The binder covers a largely helical face of its target, a DUF3168 domain-containing protein from Bifidobacterium, along with neighboring loops and a strand. It is a 120-residue nanobody, numbered sequentially rather than by an antibody scheme. Every structure and outcome here is computed, so each statement about binding is a prediction, not a measurement.

Target sequence: MTPSFPGADPSDMLFRLLSAALPGVDVGWDMPSGDGPKCLIILSPGTCPTPITQHMTVSLSCYATQPDGSCDWVAAAGMFSDGVRALLSHRKTRPLVDAAIQSGPIRRHDGQLGIDYAYGEVLLTVATR

Starting nanobody: EVQLVESGGGLVQAGGSLRLSCAASGFTISSYAGTWYRQAPGKEREWVAAIFASGFTSYADSVKGRFTISRDNSKNTVYLQMNSLKPEDTAVYYCNVRKDDNPFSLKEYWGQGTQVTVSS

Predicted starting complex, target first:
């Protein structure tokens, strides 16, 4: 994460929204190490379209497995969809000025874990003050 | 007033089945994730299963393949079908909903709990 953002830091709000929408899912900013469903969040700073706003991209990487350890795509994609819904339903809640889906869910392969996951991005617009 | 009421618990022999119900009033349960937790005596409360607003489901590893969570929107009720029950499943089962209307002050609601006892 860039240490100096002109916009307000939405991280706590994003974590709370995603955690509430996805009970039983290990939501975090670093890849969780335990078993069970996971949602990895990455927040990336972007450009400032006006003097009082900043774009930021939040990516969601959602992992779910079948009992045999293989990808449960329906669950992973559903997890992504519910996470995005929670963010979009609060797209006007400070510090957010707007939120919109940019991409996903896209099925990707995680070479380290050896499983597929659901990936996508939400574009945030945050107030600078 | 928001209220969650669990029912369907009881005593059953190992290998048997039970169906738990969580009836919601005061809100539309399908707008939020519905979740089951359980707590055995002397142990911490543990997550069991969730049905999310979109309708997809997720399960703890210890119950996958044996338990099925579902929802009936017309009855505003979430269910937990428990099959192939083991003595280790003995616990009080709780229904939980987190309402995310205010992300800085989450509202969390619990039912009273329903006892499930599995005899060997």
């Amino acid at each position: 994460m860039t240490p100096s953002f002109p916009g307000a830091d939405p991280s706590d709000m994003l974590f709370r929204l995603l955690s509430a929408a996805l009970p039983g899912v290990d939501v975090g900013w670093d890849m969780p190490s335990g078993d069970g469903p996971k949602c990895l969040i990455i927040l990336s700073p972007g450009t400032c379209p006006t003097p009082i706003t900043q774009h930021m991209t939040v990516s969601l990487s959602c992992y779910a497995t079948q009992p045999d350890g293989s990808c449960d795509w329906v669950a992973a994609a559903g997890m992504f969809s519910d996470g995005v819904r929670a963010l979009l339903s609060h797209r006007k809640t400070r510090p957010l000025v707007d939120a919109a889906i940019q991409s996903g869910p896209i099925r990707r392969h995680d070479g380290q874990l050896g499983i597929d996951y659901a990936y996508g991005e939400v574009l945030l617009t945050v107030a600078t003050r | 007033e928001v209220q969650l009421v669990e029912s369907g618990g009881g005593l059953v022999q190992a290998g048997g089945s039970l169906r738990l119900s969580c009836a919601a009033s005061g809100f539309t349960i399908s707008s939020y994730a519905g979740t089951w937790y359980r707590q055995a005596p002397g142990k911490e409360r543990e997550w069991v299963a969730a049905i999310f607003a979109s309708g997809f489901t997720s399960y703890a590893d210890s119950v996958k393949g044996r338990f099925t969570i579902s929802r009936d929107n017309s009855k505003n009720t979430v269910y937990l079908q428990m099959n192939s029950l083991k003595p280790e499943d003995t616990a009080v089962y709780y229904c939980n909903v987190r309402k995310d209307d205010n992300p800085f002050s989450l509202k969390e609601y619990w039912g009273q709990g329903t006892q499930v006892t599995v005899s060997s």

Each variant is made from the running best and compared with it. Substitutions are always in the binder.

## Positions 52 and 104

Q: CDR2's F52 rests against target L22, P23 and D82, and CDR3's F104 against M13. Would discarding a variant with F to T at position 52 and F to G at position 104 mean missing a better binder?

A: No, predicted binding falls sharply. The model finds no reliable placement for the binder. Both substitutions remove an aromatic ring, but this variant cannot separate their effects.

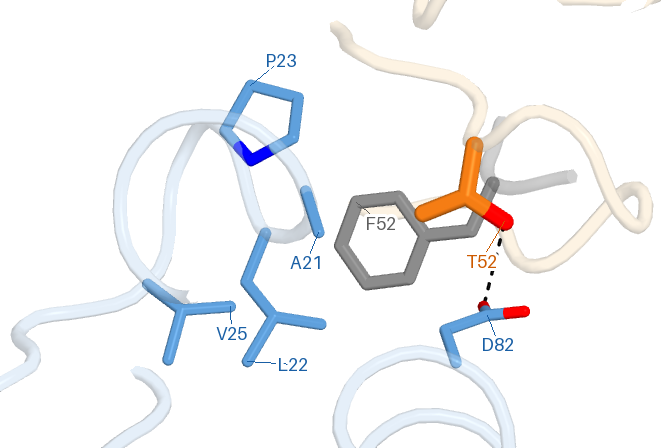
F to T at position 52 near target L22, P23 and D82, with the old side chain gray, the new one orange and target residues blue. Here and below, any dashes link polar atoms that lie close in one sampled model; some don't hold up in repeat predictions, and the text doesn't count them.

## Positions 98 and 100

Q: In CDR3, R98 touches target A20, and D100's backbone hydrogen-bonds to target H90. With R to V at position 98 and D to N at position 100, should we expect improvement?

A: No, expect a large decline. The binding geometry becomes uncertain. Losing either charge, or the reach of R98, could be responsible.

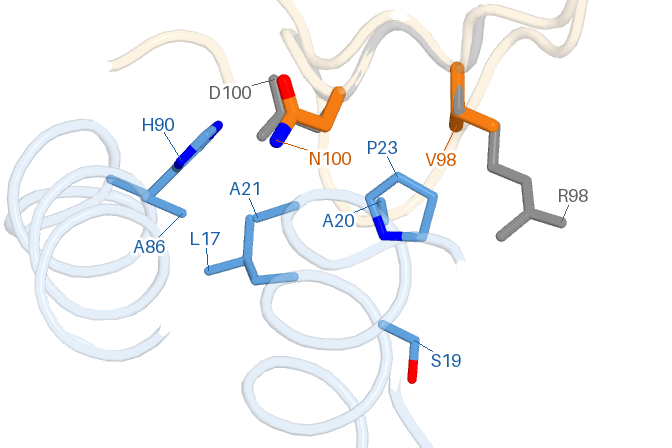
R to V at position 98 and D to N at position 100, near target A20 and H90.

## Position 103

Q: CDR3's P103 nestles against target M13, L17, H90 and T93. In the model, does P to Y at position 103 tighten or loosen the complex?

A: It loosens the modelled complex greatly, leaving no dependable arrangement. Proline restricts the backbone, so replacing it may disturb the loop's shape.

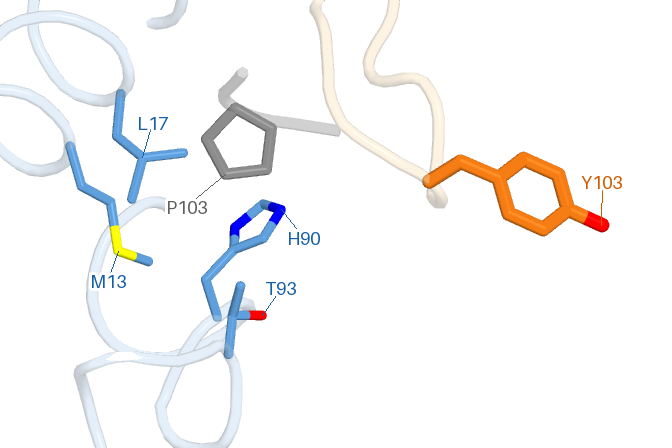
P to Y at position 103, drawn on the running best's pose with target M13, L17, H90 and T93.

## Position 98

Q: The binder's R98 lies against target A20. Does R to Y at position 98 improve predicted binding?

A: No, it makes it much worse, and the model cannot settle on a docking position. Arginine's flexible, charged chain may fit where a rigid ring does not, though the A20 contact alone explains little.

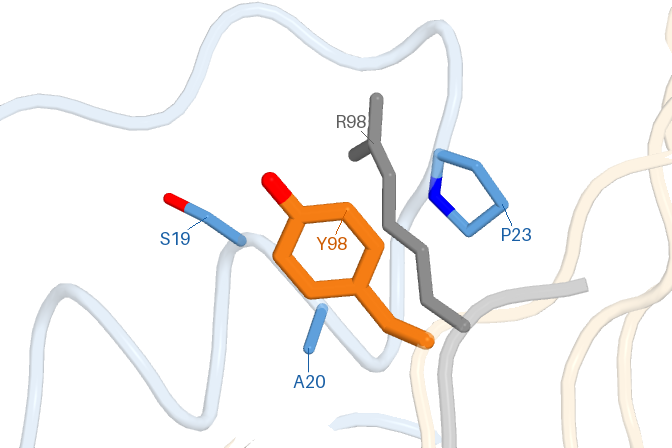
R to Y at position 98, near target S19, A20 and P23.

## Positions 33 and 104

Q: CDR1's A33 meets target P23, and the binder's F104 meets M13. Would leaving out A to V at position 33 with F to L at position 104 cost us a better binder?

A: No, expected binding drops steeply, with no trustworthy complex. Valine may crowd P23, or leucine may cover M13 less well; neither is tested alone.

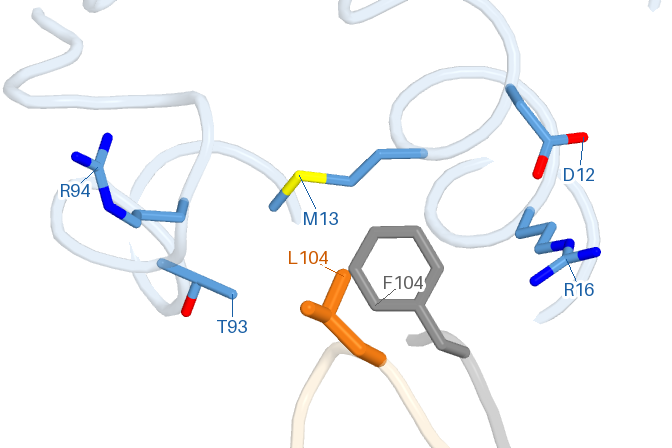
F to L at position 104, drawn on the running best's pose near target M13 and R16.

## Position 54

Q: CDR2's S54 hydrogen-bonds to target D82 through its backbone and side chain. If we introduce S to Q at position 54, should the binder improve?

A: No, expect a severe decline. No convincing bound structure emerges. Glutamine can donate hydrogen bonds, but is probably too long to reproduce serine's close grip on the carboxylate.

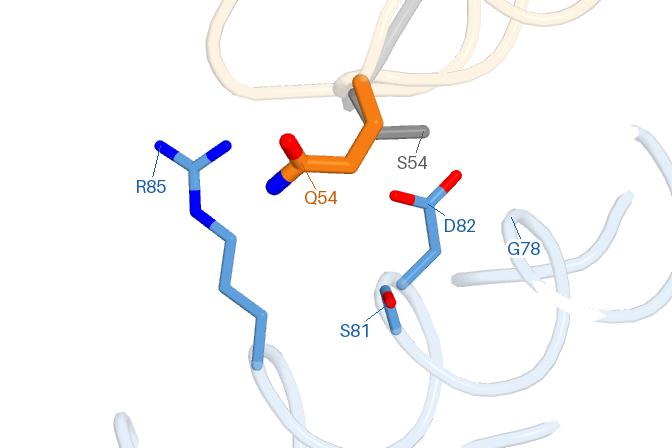
S to Q at position 54, near target S81, D82 and R85.

## Position 103 again

Q: The binder's P103 contacts target M13, L17, H90 and T93. Does P to Q at position 103 tighten or loosen the computed complex?

A: It loosens the computed complex drastically, and the binder's placement is unresolved. Aromatic and flexible polar replacements both fare badly, suggesting a need for proline's compact, constrained ring.

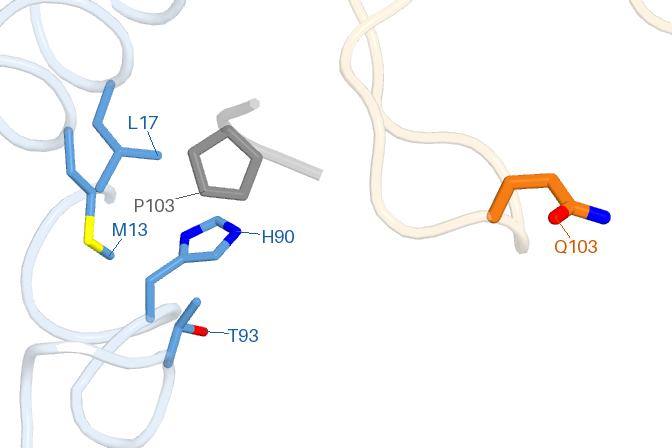
P to Q at position 103, drawn on the running best's pose with target M13, L17, H90 and T93.

## Position 58

Q: CDR2's S58 only grazes target P37. Does S to N at position 58 improve predicted binding?

A: Yes, and this variant becomes the running best. N58 sits against P37, and the binder's F52 gains contact with target M79. The longer side chain probably closes a small gap while staying polar.

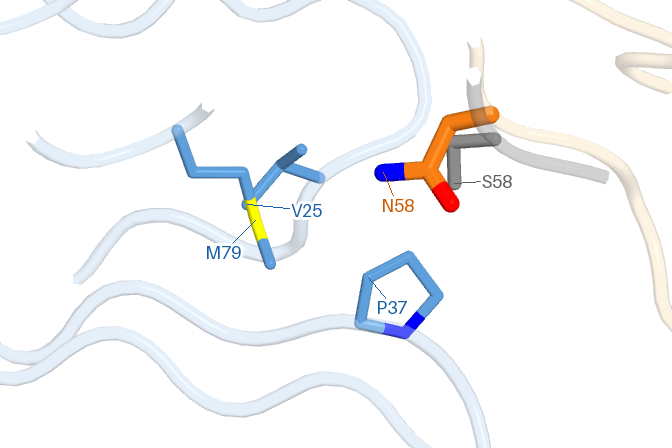
S to N at position 58, near target V25, P37 and M79.

## Position 106

Q: CDR3's L106 now just brushes target R16 and A20. Would dropping L to I at position 106 mean missing a better binder?

A: Yes, it is predicted to bind better and joins N58 in the running best. I106 makes firmer contact with A20, while framework residues W47 and K64 gain contacts with target P37 and P67, respectively. Branching nearer the backbone may fit A20 better and subtly reseat the binder.

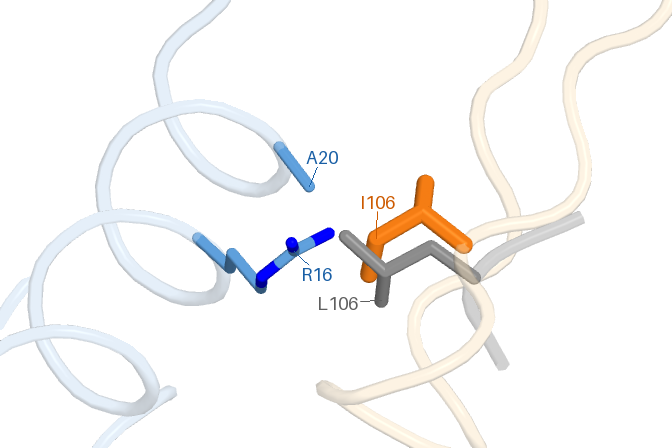
L to I at position 106, near target R16 and A20.

## Position 33

Q: The binder's A33 rests on target P23. Should we expect improvement from A to P at position 33?

A: No, expect a decline. P33 touches target A21 as well as P23, and the binder's A50 also meets P23, but its W47 and N58 both lose P37. The extra bulk may tilt the binder, trading one patch for another.

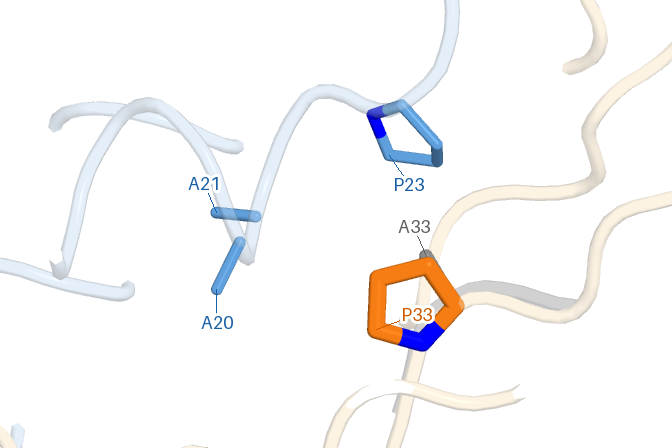
A to P at position 33, near target A20, A21 and P23.

## Position 100

Q: The binder's D100 makes a backbone hydrogen bond to target H90. In the model, does D to I at position 100 tighten or loosen the complex?

A: It loosens the modelled complex greatly, and no credible orientation remains. Isoleucine has the same backbone groups, so the loss probably reflects the missing carboxylate or an altered loop shape.

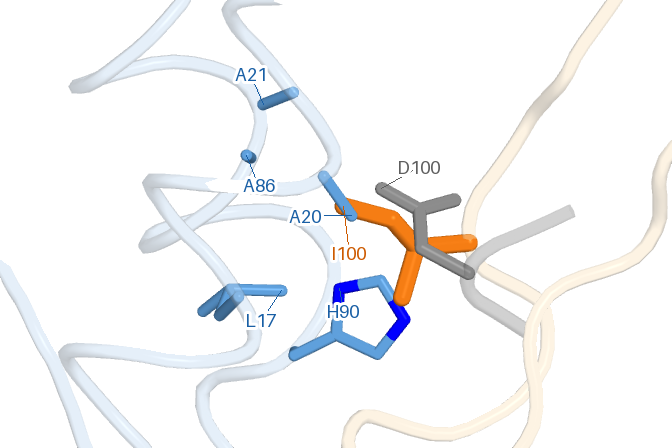
D to I at position 100, near target L17, A20, A21 and H90.

## Position 52

Q: The binder's F52 now spans target L22, P23, G78, M79 and D82. Does F to T at position 52, on its own, improve predicted binding?

A: No, it makes it far worse, with no well-defined complex. This substitution is damaging even with F104 intact, probably because small, polar threonine cannot fill the ring's space.

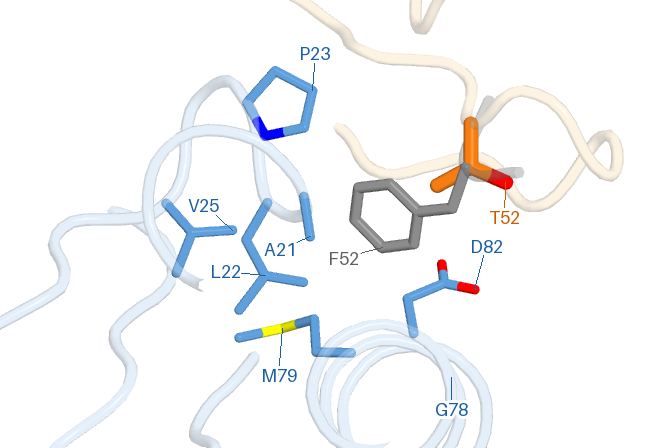
F to T at position 52, near target L22, P23, M79 and D82.

## Positions 50 and 100

Q: CDR2's A50 skims target P23, and D100's backbone bonds to target H90. Would setting aside A to K at position 50 with D to G at position 100 forfeit a better binder?

A: No, computed binding deteriorates badly, and the docking is unreliable. Lysine may crowd P23, while glycine removes a charge and frees the loop. Either could account for the loss.

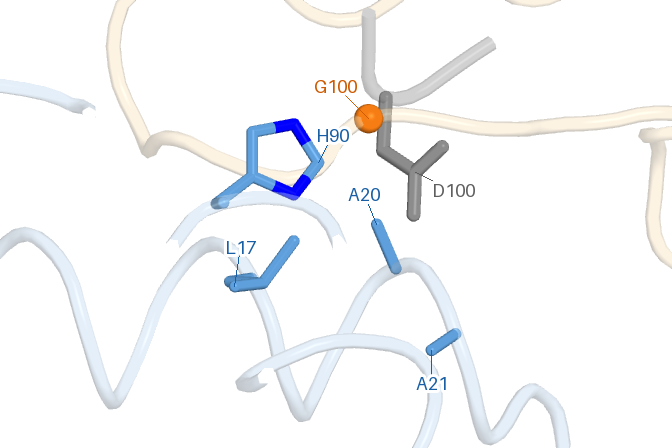
D to G at position 100, drawn on the running best's pose near target L17, A21 and H90.

## Position 52, valine

Q: The binder's F52 covers target L22, P23, G78, M79 and D82. If we introduce F to V at position 52, should we expect improvement?

A: No, expect a large decline. V52 keeps only D82. The binder's A50 gains target P23, but W47 loses target P37, and K64 loses both P67 and a salt bridge to D72. Valine seems too short, and the distant losses suggest the binder shifts.

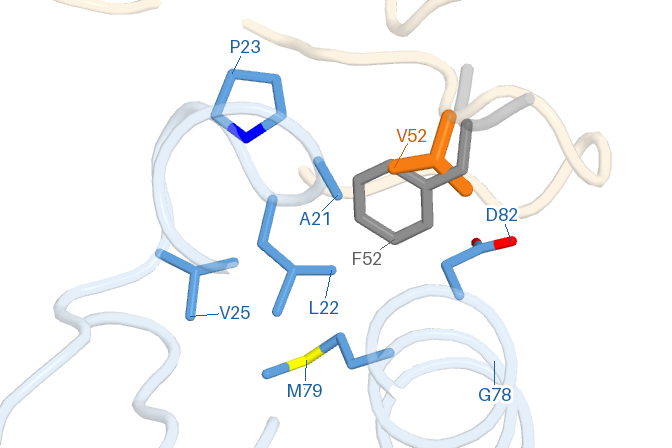
F to V at position 52, near target L22, P23, M79 and D82.

## Position 52, leucine

Q: With the binder's F52 bridging the target's P23 loop and D82 helix, does F to L at position 52 tighten or loosen the modelled complex?

A: It loosens the modelled complex considerably. L52 also retains only D82, while the binder's N58 loses target P37 and K64 loses its salt bridge to D72. Threonine, valine and leucine together suggest that this site needs a broad ring, beyond mere hydrophobicity.

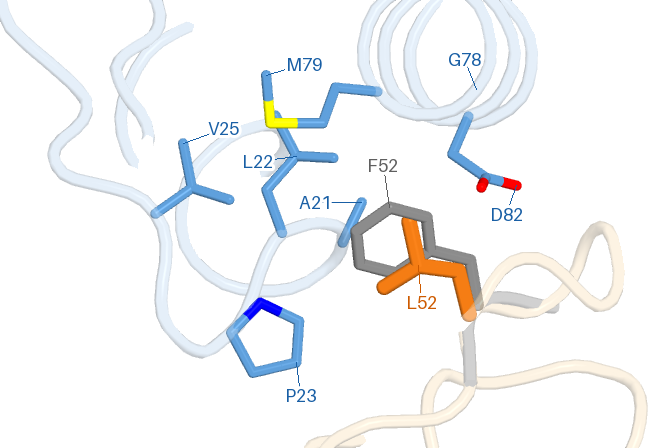
F to L at position 52, near target L22, P23, M79 and D82.

## Positions 53 and 102

Q: CDR2's A53 lightly touches target D82, and CDR3's N102 has no consistent target contact. Does A to I at position 53 with N to D at position 102 improve predicted binding?

A: Yes, and both are carried into the running best. I53 lies against target R85, while D102 only grazes H90. The binder's A50, S54 and F56 gain packing with target P23, D82 and S81, respectively, though P103 loses H90. Isoleucine may suit the nonpolar stem of R85, but neither substitution can be credited alone.

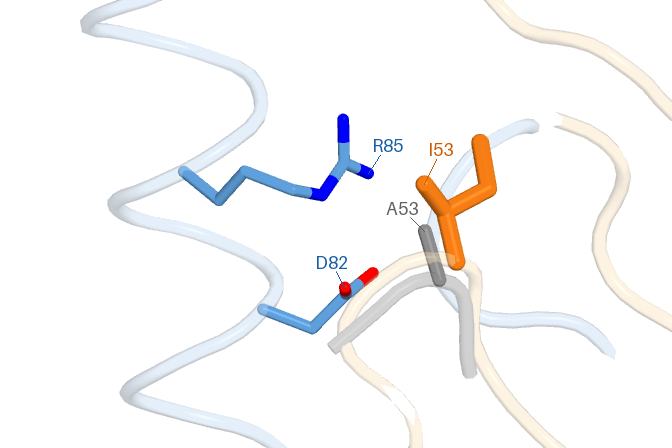
A to I at position 53, near target D82 and R85.

## Position 56

Q: CDR2's F56 lies across target G78 and S81. Would skipping F to I at position 56 mean missing a better binder?

A: No, predicted binding declines. I56 keeps G78 but not S81, and the binder's S54 loses its packing against target D82. A flat ring probably covers the helix surface exposed by glycine better than a branched chain does.

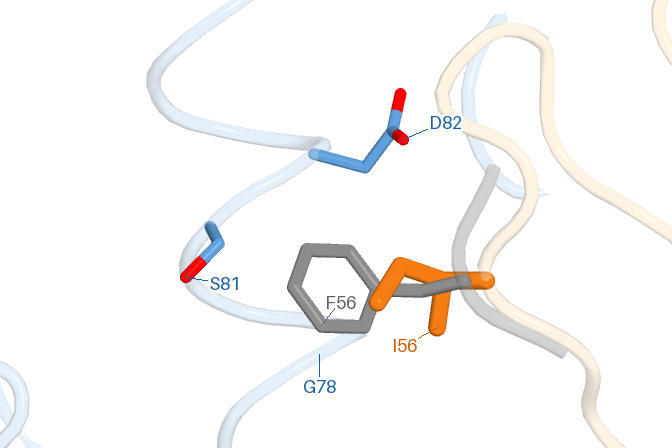
F to I at position 56, near target G78, S81 and D82.

## What this target wants

The overall best design carries A to I at position 53, S to N at position 58, N to D at position 102 and L to I at position 106. It is predicted to bind far better than the start, with a confidently modelled interface.

Final nanobody: EVQLVESGGGLVQAGGSLRLSCAASGFTISSYAGTWYRQAPGKEREWVAAIFISGFTNYADSVKGRFTISRDNSKNTVYLQMNSLKPEDTAVYYCNVRKDDDPFSIKEYWGQGTQVTVSS

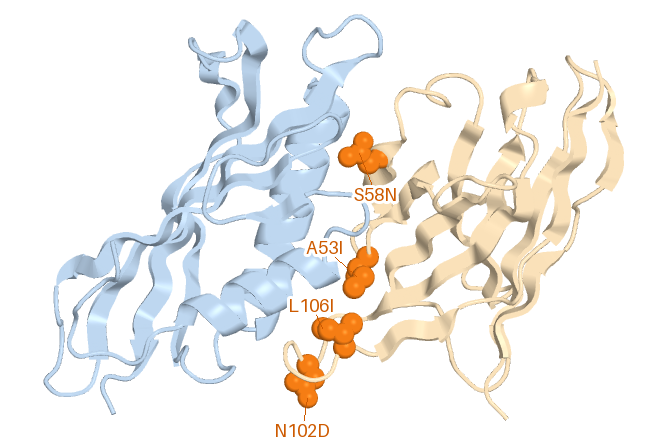
The whole final complex, with the target pale blue, the binder pale orange and side chains that differ from the start as orange spheres.

In CDR2, the predictions favor aromatic F52 between the target's P23 loop and D82 helix, short S54 hydrogen-bonding to D82, and aromatic F56 over G78 and S81. In CDR1, they favor small A33 beside target P23.

In CDR3, they favor R98, which in the final model touches target A20 and hydrogen-bonds to the backbone of S19, and acidic D100, which there forms a salt bridge with target R85. Compact P103 sits against target M13, R16 and L17. F104 also covers M13 and R16, though it is never changed alone.

The predicted gains come where contact is light: polar N58 against target P37, branched I106 against A20, and I53 against R85, the last tested only with D102. The predictions favor filling such gaps, and disfavor removing the CDR2 rings, lengthening S54, enlarging A33, or replacing R98, D100 or P103.